# Tuning a nanobody against a bacterial acyl carrier protein

A serine stood out at this binding site, in the Asp-Ser motif where acyl carrier proteins typically bear their phosphopantetheine arm. Nearby lay hydrophobic helix residues and a loop.

The target, a bacterial acyl carrier protein: MFERLLKIIKETMPDADVSDADENSRLIEDLGFDSIGLMMLAMALEDEFGVRFTNSINFVTVKDVINYLEKHATK

The starting nanobody binder: QVQLQESGGGLVQPGGSLRLSCAASGLAVSGNTVSWYRQAPGKERELVATTDGSDGSTQYADSVKGRFTISRDNAKNTVSLQMNSLKPEDTAVYYCNLLHIYRGAWSLYWGQGTQVTVSS

In silico complex, binder last:
Amino acid sequence: MFERLLKIIKETMPDADVSDADENSRLIEDLGFDSIGLMMLAMALEDEFGVRFTNSINFVTVKDVINYLEKHATK
Amino acid sequence: QVQLQESGGGLVQPGGSLRLSCAASGLAVSGNTVSWYRQAPGKERELVATTDGSDGSTQYADSVKGRFTISRDNAKNTVSLQMNSLKPEDTAVYYCNLLHIYRGAWSLYWGQGTQVTVSS
Repeated sequence: MFERLLKIIKETMPDADVSDADENSRLIEDLGFDSIGLMMLAMALEDEFGVRFTNSINFVTVKDVINYLEKHATK
Repeated sequence: QVQLQESGGGLVQPGGSLRLSCAASGLAVSGNTVSWYRQAPGKERELVATTDGSDGSTQYADSVKGRFTISRDNAKNTVSLQMNSLKPEDTAVYYCNLLHIYRGAWSLYWGQGTQVTVSS
């Protein structure tokens, strides 16, 4: 799961330095995502894993995203 | 509870115009990033236009540049998509989406969609 997510993060934000990224990395503060980048990441994740993000989810870290994907992914 | 409601879709001839509206409740559009997406039957969802919450800058898909304009009205708490010079290829269900970022956390909200059909 983490490796699939990391690949999509690199594709969404090619300039990001993810060499030290782990599950505790914060998408905004540590990986540098802005609002457009987060939107693009969310769409890519929805398409890759066959999920829809819902209104009730707050994501801060990579682990938050992994936890959601593990629960809801269809692919 | 945050809710988004799209309106303004319909049937229009090629070359025509439509104006979509996304009305938000429970959360202001001001300061948040709002986007329009579309999905045609059997196709993947496509980002159409985005207005950034921090500086109000806009981005458009290449397929709609020069034809579509995204705008926000903070007083009405709405975001609109003006669609001009419509083509059959623009036929899709159009969704608005709101990205809220607060203290390093982010949340996404989706509308239900409005159908746009461009056919002679």

Every complex here was modeled, and every binding outcome was predicted from those structures rather than measured. Numbering runs sequentially along each chain, without an antibody scheme.

## 1. Serine 107 to glycine

Binder Ser107, in the third binding loop (CDR3), hydrogen-bonded to target Asn58. With glycine, the variant was about as likely to bind, by the model, as the starting baseline. Gly107 only grazed target Ile57, suggesting that the hydrogen bond was dispensable.

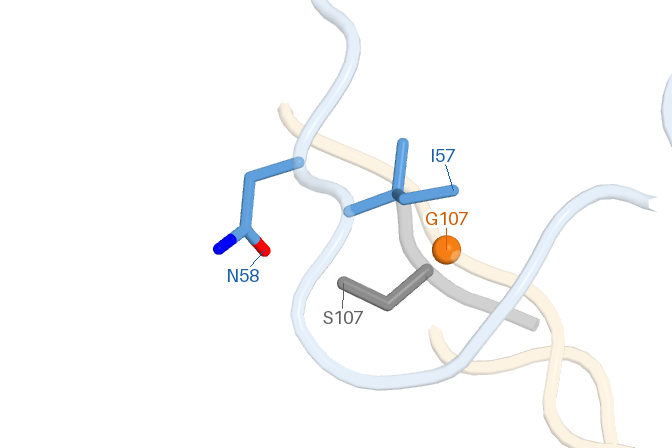
Serine 107 to glycine, with the old side chain gray, the new orange, and target Ile57 and Asn58 blue. Throughout, dashed lines are the polar contacts of just the one model drawn; the text goes by what most predictions agree on, which may be fewer bonds.

## 2. Glycine 104 to serine

Gly104 in CDR3 brushed target Ile28, Phe59 and Val60. The mutation left the predicted chance of binding essentially unchanged. Ser104 hydrogen-bonded to target Glu29 while binder Ile101 lost its packing on target Ile28, perhaps an even trade.

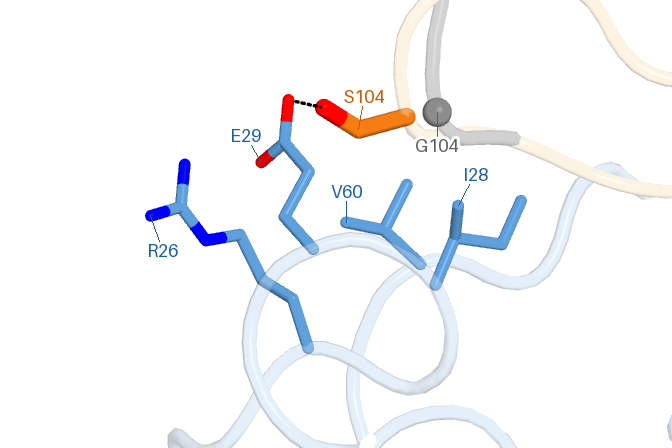
Glycine 104 to serine, beside target Ile28, Glu29 and Val60.

## 3. Leucine 99 to valine, isoleucine 101 to leucine, leucine 108 to aspartate

In CDR3, Leu99 lay against target Ser35, Leu38 and Met39, Ile101 against target Ile28, Ser35 and Leu38, and Leu108 against target Phe53. The model judged this variant less likely to bind and could not place it reliably. A charge beside Phe53 was a plausible cause, though not an isolated one.

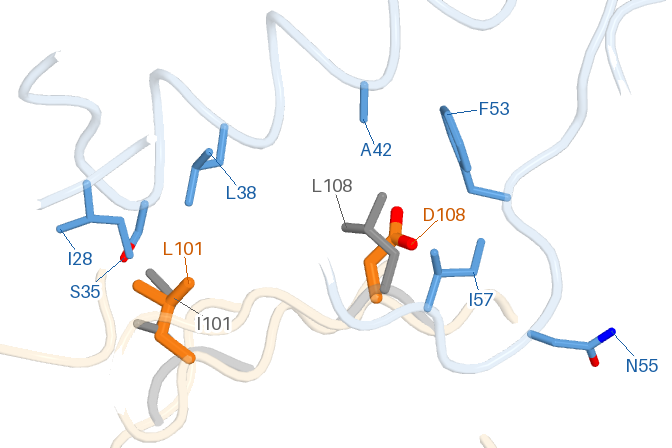
Isoleucine 101 to leucine and leucine 108 to aspartate, near target Leu38 and Phe53.

## 4. Tryptophan 106 to valine, tyrosine 109 to aspartate

Trp106 in CDR3 touched target Leu27, Ile28, Leu38 and Phe59, while binder Tyr109 had no steady partner. Binding was predicted to be about as likely as before. Val106 touched fewer residues but kept a backbone-to-backbone hydrogen bond with Phe59. Asp109 hydrogen-bonded to target Ser56, possibly compensating.

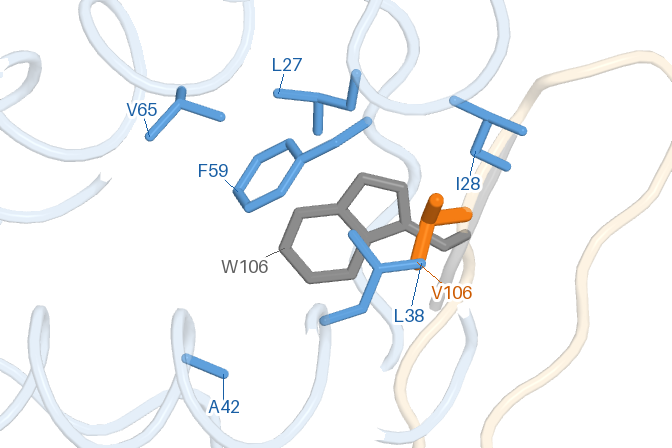
Tryptophan 106 to valine, among target Leu27, Ile28, Leu38 and Phe59.

## 5. Threonine 50 to asparagine, asparagine 97 to serine, serine 107 to histidine

Thr50 in CDR2 grazed target Ile36; in CDR3, Asn97 rested on target Met39 and Ser107 bonded to target Asn58. Together the mutations made binding less likely, by the model. No dependable pose emerged to show which was responsible.

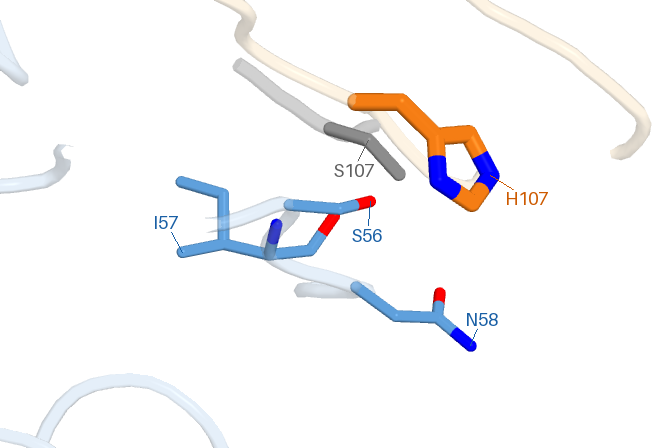
Serine 107 to histidine, beside target Ser56, Ile57 and Asn58.

## 6. Threonine 33 to aspartate, threonine 58 to isoleucine, leucine 108 to phenylalanine

Thr33 in CDR1 hydrogen-bonded to target Ser35, Thr58 in CDR2 had no steady contact, and binder Leu108 met target Phe53. The predicted likelihood of binding fell. The variant's placement was uncertain, so contacts could not explain why.

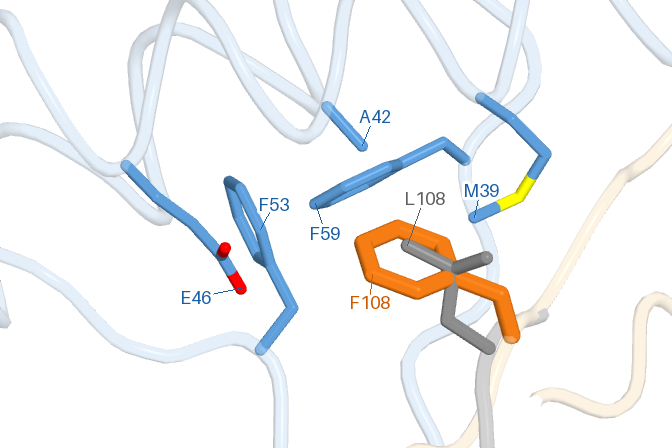
Leucine 108 to phenylalanine, near target Met39, Ala42 and Phe53.

## 7. Leucine 99 to arginine

Binder Leu99 sat against the target helix at Ser35, Leu38 and Met39. Arginine alone left the nanobody less likely to bind, by the model. No clear pose formed, probably because a long, charged side chain suited this largely nonpolar patch poorly.

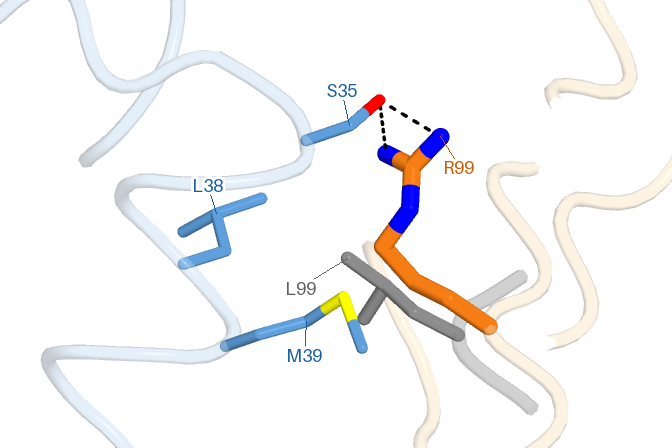
Leucine 99 to arginine, facing target Ser35, Leu38 and Met39.

## 8. Serine 54 to arginine

Ser54 in CDR2 made no lasting contact. The model found the variant about equally likely to bind. Arg54 also lacked a partner, so despite small packing gains elsewhere, this position seemed peripheral.

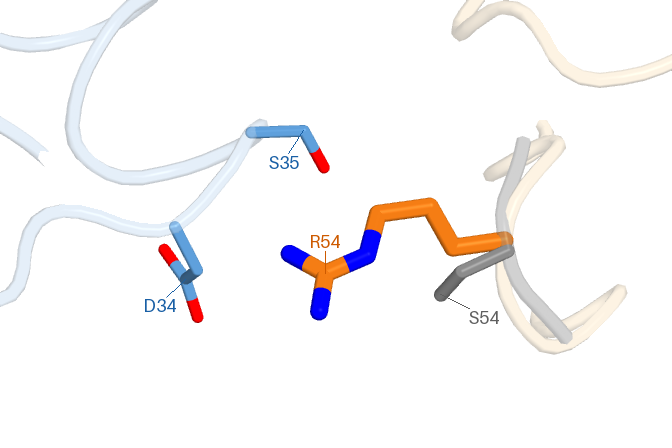
Serine 54 to arginine, with target Asp34 and Ser35.

## 9. Leucine 108 to glycine

Binder Leu108 leaned on target Phe53. Without that side chain, binding became less likely in the model. The pose was unresolved, but this single mutation suggested that hydrophobic bulk here helped anchor CDR3.

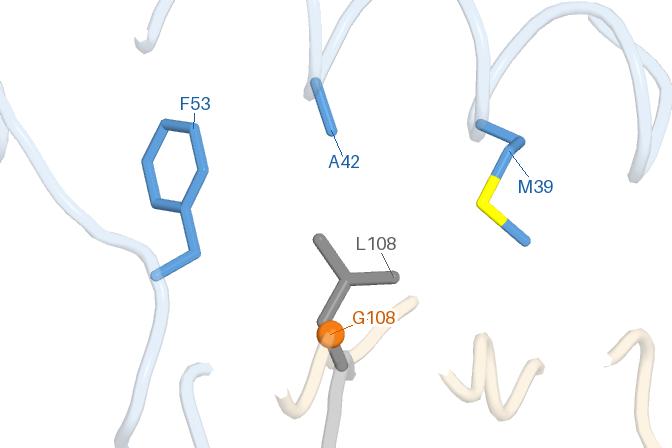
Leucine 108 to glycine, near target Met39, Ala42 and Phe53.

## 10. Threonine 33 to aspartate, aspartate 52 to phenylalanine, leucine 108 to glycine

Binder Thr33 and Asp52 (CDR2) both hydrogen-bonded to target Ser35, and Leu108 touched target Phe53. This combination was less likely to bind, by the model, and had no trustworthy pose. Gly108, unfavorable alone, may have been enough to explain it.

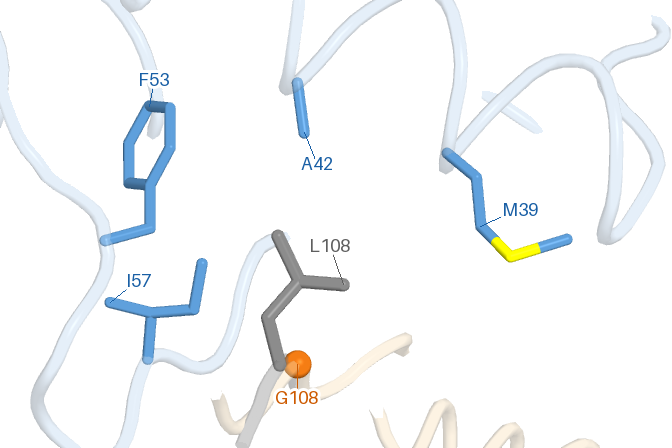
Leucine 108 to glycine, with target Ala42, Phe53 and Ile57.

## 11. Glutamine 59 to leucine, leucine 99 to serine, alanine 105 to threonine

Gln59 in CDR2 brushed target Ile36, binder Leu99 lay on the target helix, and Ala105 in CDR3 skimmed target Asn58, Phe59 and Val60. The modeled chance of binding hardly moved, so the starting design remained the baseline. Ser99 hydrogen-bonded to target Ser35 and still touched Met39, Thr105 packed against Asn58 and Val60, and Leu59 had no steady partner. A small polar residue at 99 appeared tolerable in this company.

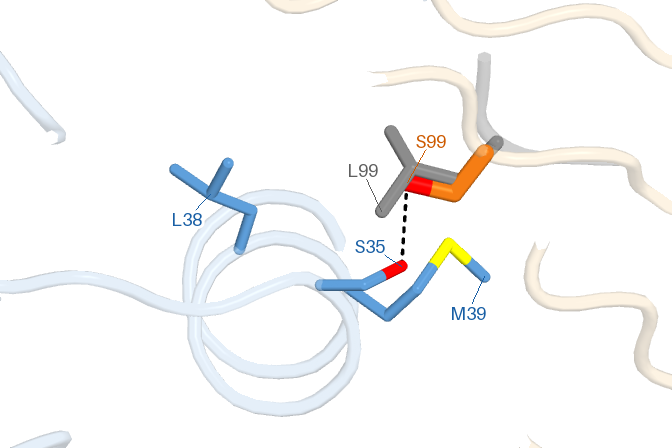
Leucine 99 to serine, facing target Ser35, Leu38 and Met39.

## 12. Aspartate 52 to leucine, leucine 108 to methionine, tyrosine 109 to phenylalanine

Binder Asp52 bonded to target Ser35, Leu108 met target Phe53, and Tyr109 had no steady contact. By the model, this variant was far more likely to bind, and it became the baseline.

Leu52 packed against target Ile36, Met108 reached target Ala42 and Met43 as well as Phe53, and Phe109 rested on target Asn55. Binder Leu47 and Thr50 also met target Met39. Flexible methionine may have fitted better between helix and loop, while Leu52 offered a nonpolar partner to Ile36, but no mutation could be credited alone.

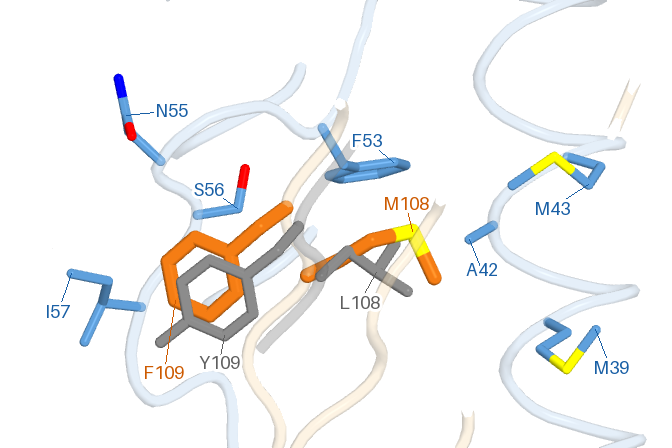
Leucine 108 to methionine and tyrosine 109 to phenylalanine, with target Ala42, Met43, Phe53 and Asn55.

## 13. Threonine 33 to asparagine

In this baseline, binder Thr33 only grazed target Ser35 and Met39. Asparagine made predicted binding more likely and was carried forward. Asn33 hydrogen-bonded to Ser35, probably helped by its longer reach. Binder Leu99 also regained target Met39, and framework Trp110 added a backbone hydrogen bond to target Thr54.

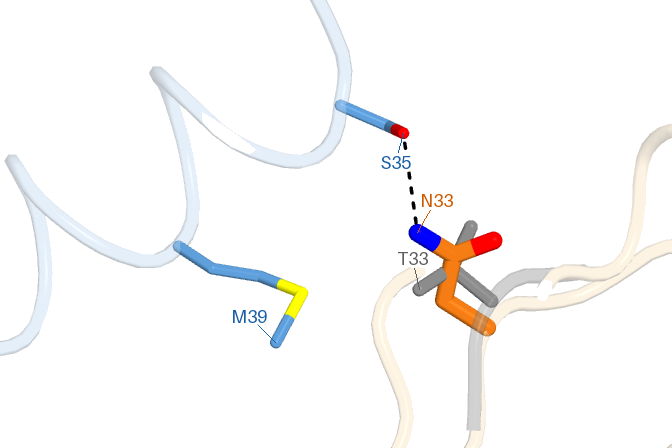
Threonine 33 to asparagine, beside target Ser35 and Met39.

## 14. Serine 107 to threonine

Binder Ser107 still hydrogen-bonded to target Asn58. One added methyl group left the variant far less likely to bind, by the model. Thr107 kept that bond and touched target Ser56, while binder Thr50 lost target Met39. These small shifts did not explain so large a drop.

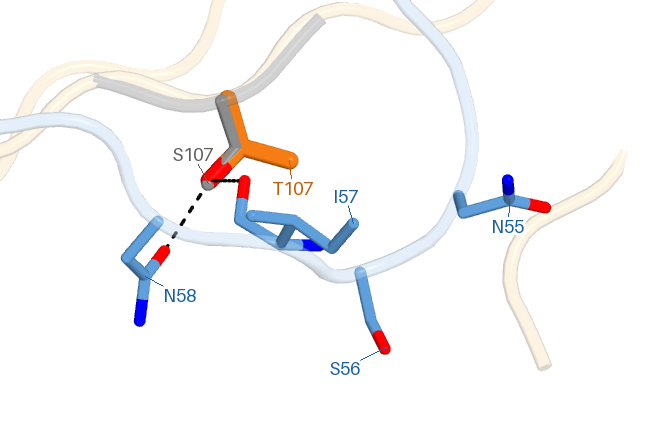
Serine 107 to threonine, along target Asn55 to Asn58.

## 15. Leucine 99 to arginine, alanine 105 to phenylalanine, phenylalanine 109 to leucine

Binder Leu99 touched target Ser35 and Met39, Ala105 touched target Asn58, and Phe109 touched target Asn55. The model rated binding far less likely and gave no reliable arrangement. Arg99 was a natural suspect, having been unfavorable alone, although the others may have contributed.

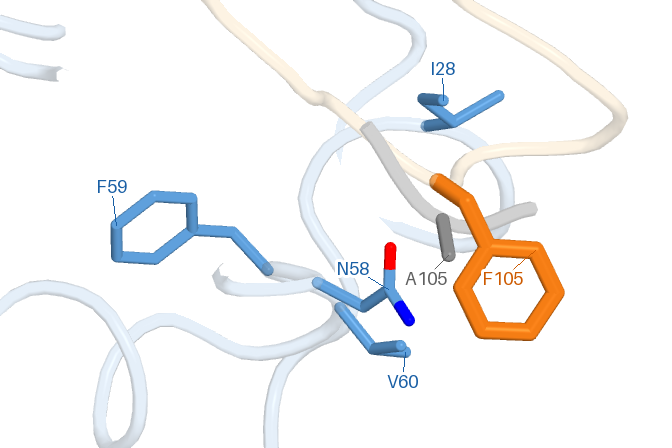
Alanine 105 to phenylalanine, laid onto the baseline's pose near target Asn58, Phe59 and Val60.

## 16. Asparagine 33 to glutamine, leucine 52 to asparagine, alanine 105 to methionine

Binder Asn33 bonded to target Ser35, Leu52 lay against target Ile36, and Ala105 met target Asn58. The predicted chance of binding dropped sharply, and the pose became uncertain. Disturbing the neighboring Ser35 and Ile36 contacts together was one possible reason.

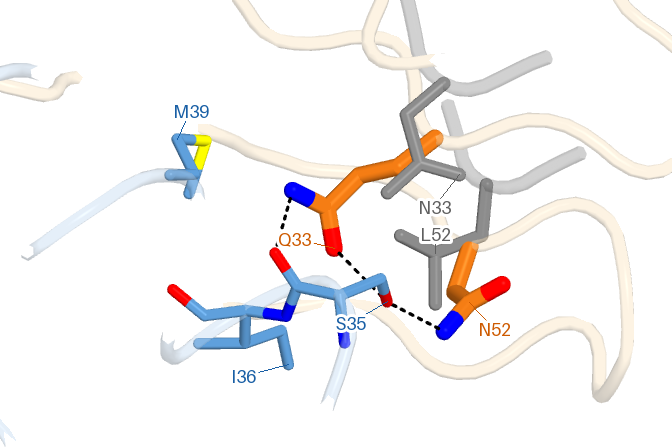
Asparagine 33 to glutamine and leucine 52 to asparagine, near target Ser35, Ile36 and Met39.

## 17. Threonine 58 to leucine, histidine 100 to arginine

Neither Thr58 in CDR2 nor His100 in CDR3 steadily touched the target. The variant was more likely to bind, by the model, and both mutations were kept. Leu58 remained out of contact, and Arg100 merely brushed target Asn58. Framework Arg45 and Leu47 gained packing on target Met43 and Met39, respectively, while binder Leu99 lost Met39 and Trp106 lost target Ala42. These contacts did not clearly explain the gain, though added positive charge may have suited this acidic target.

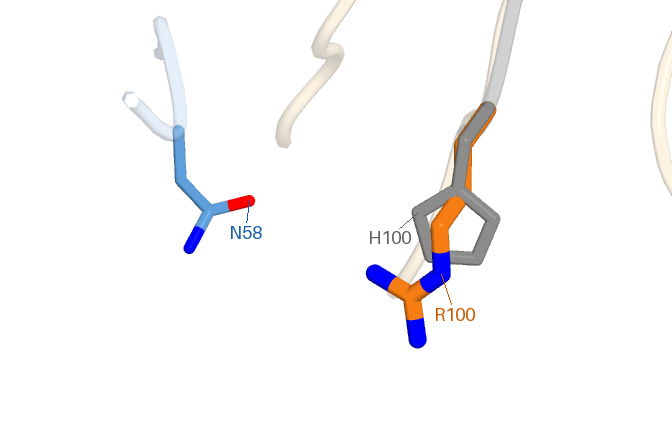
Histidine 100 to arginine, near target Asn58.

## The resulting design

Variant 17 was the best overall and, by the model, far more likely to bind than the start. It carried Asn33, Leu52, Leu58, Arg100, Met108 and Phe109.

Its sequence: QVQLQESGGGLVQPGGSLRLSCAASGLAVSGNNVSWYRQAPGKERELVATTLGSDGSLQYADSVKGRFTISRDNAKNTVSLQMNSLKPEDTAVYYCNLLRIYRGAWSMFWGQGTQVTVSS

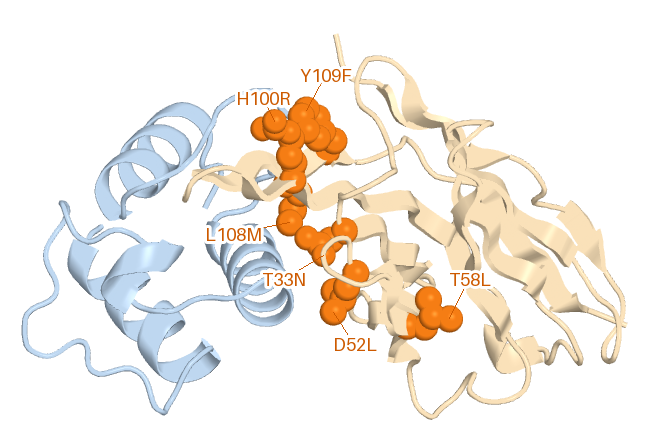
The final complex, with the target pale blue, the binder pale orange and the mutated side chains as orange spheres.

## What this target wanted

The predictions favored nonpolar cover for the target helix: binder Leu52 on Ile36, Leu47 on Met39, Ile101 on Leu38, and Met108 spanning Ala42, Met43 and the loop's Phe53. Framework Tyr37 and Trp110 also covered target Met43, and binder Arg45 formed salt bridges with target Glu46 and Asp47.

They also favored a neutral hydrogen-bonding partner for target Ser35, supplied by binder Asn33, and a CDR3 lying along the target loop. There, binder Trp106 and Met108 made backbone hydrogen bonds with target Phe59 and Asn55, and binder Phe109 added aromatic packing.

The clearest binder residues to avoid, each predicted to be unfavorable alone, were arginine at 99, glycine at 108 and threonine at 107.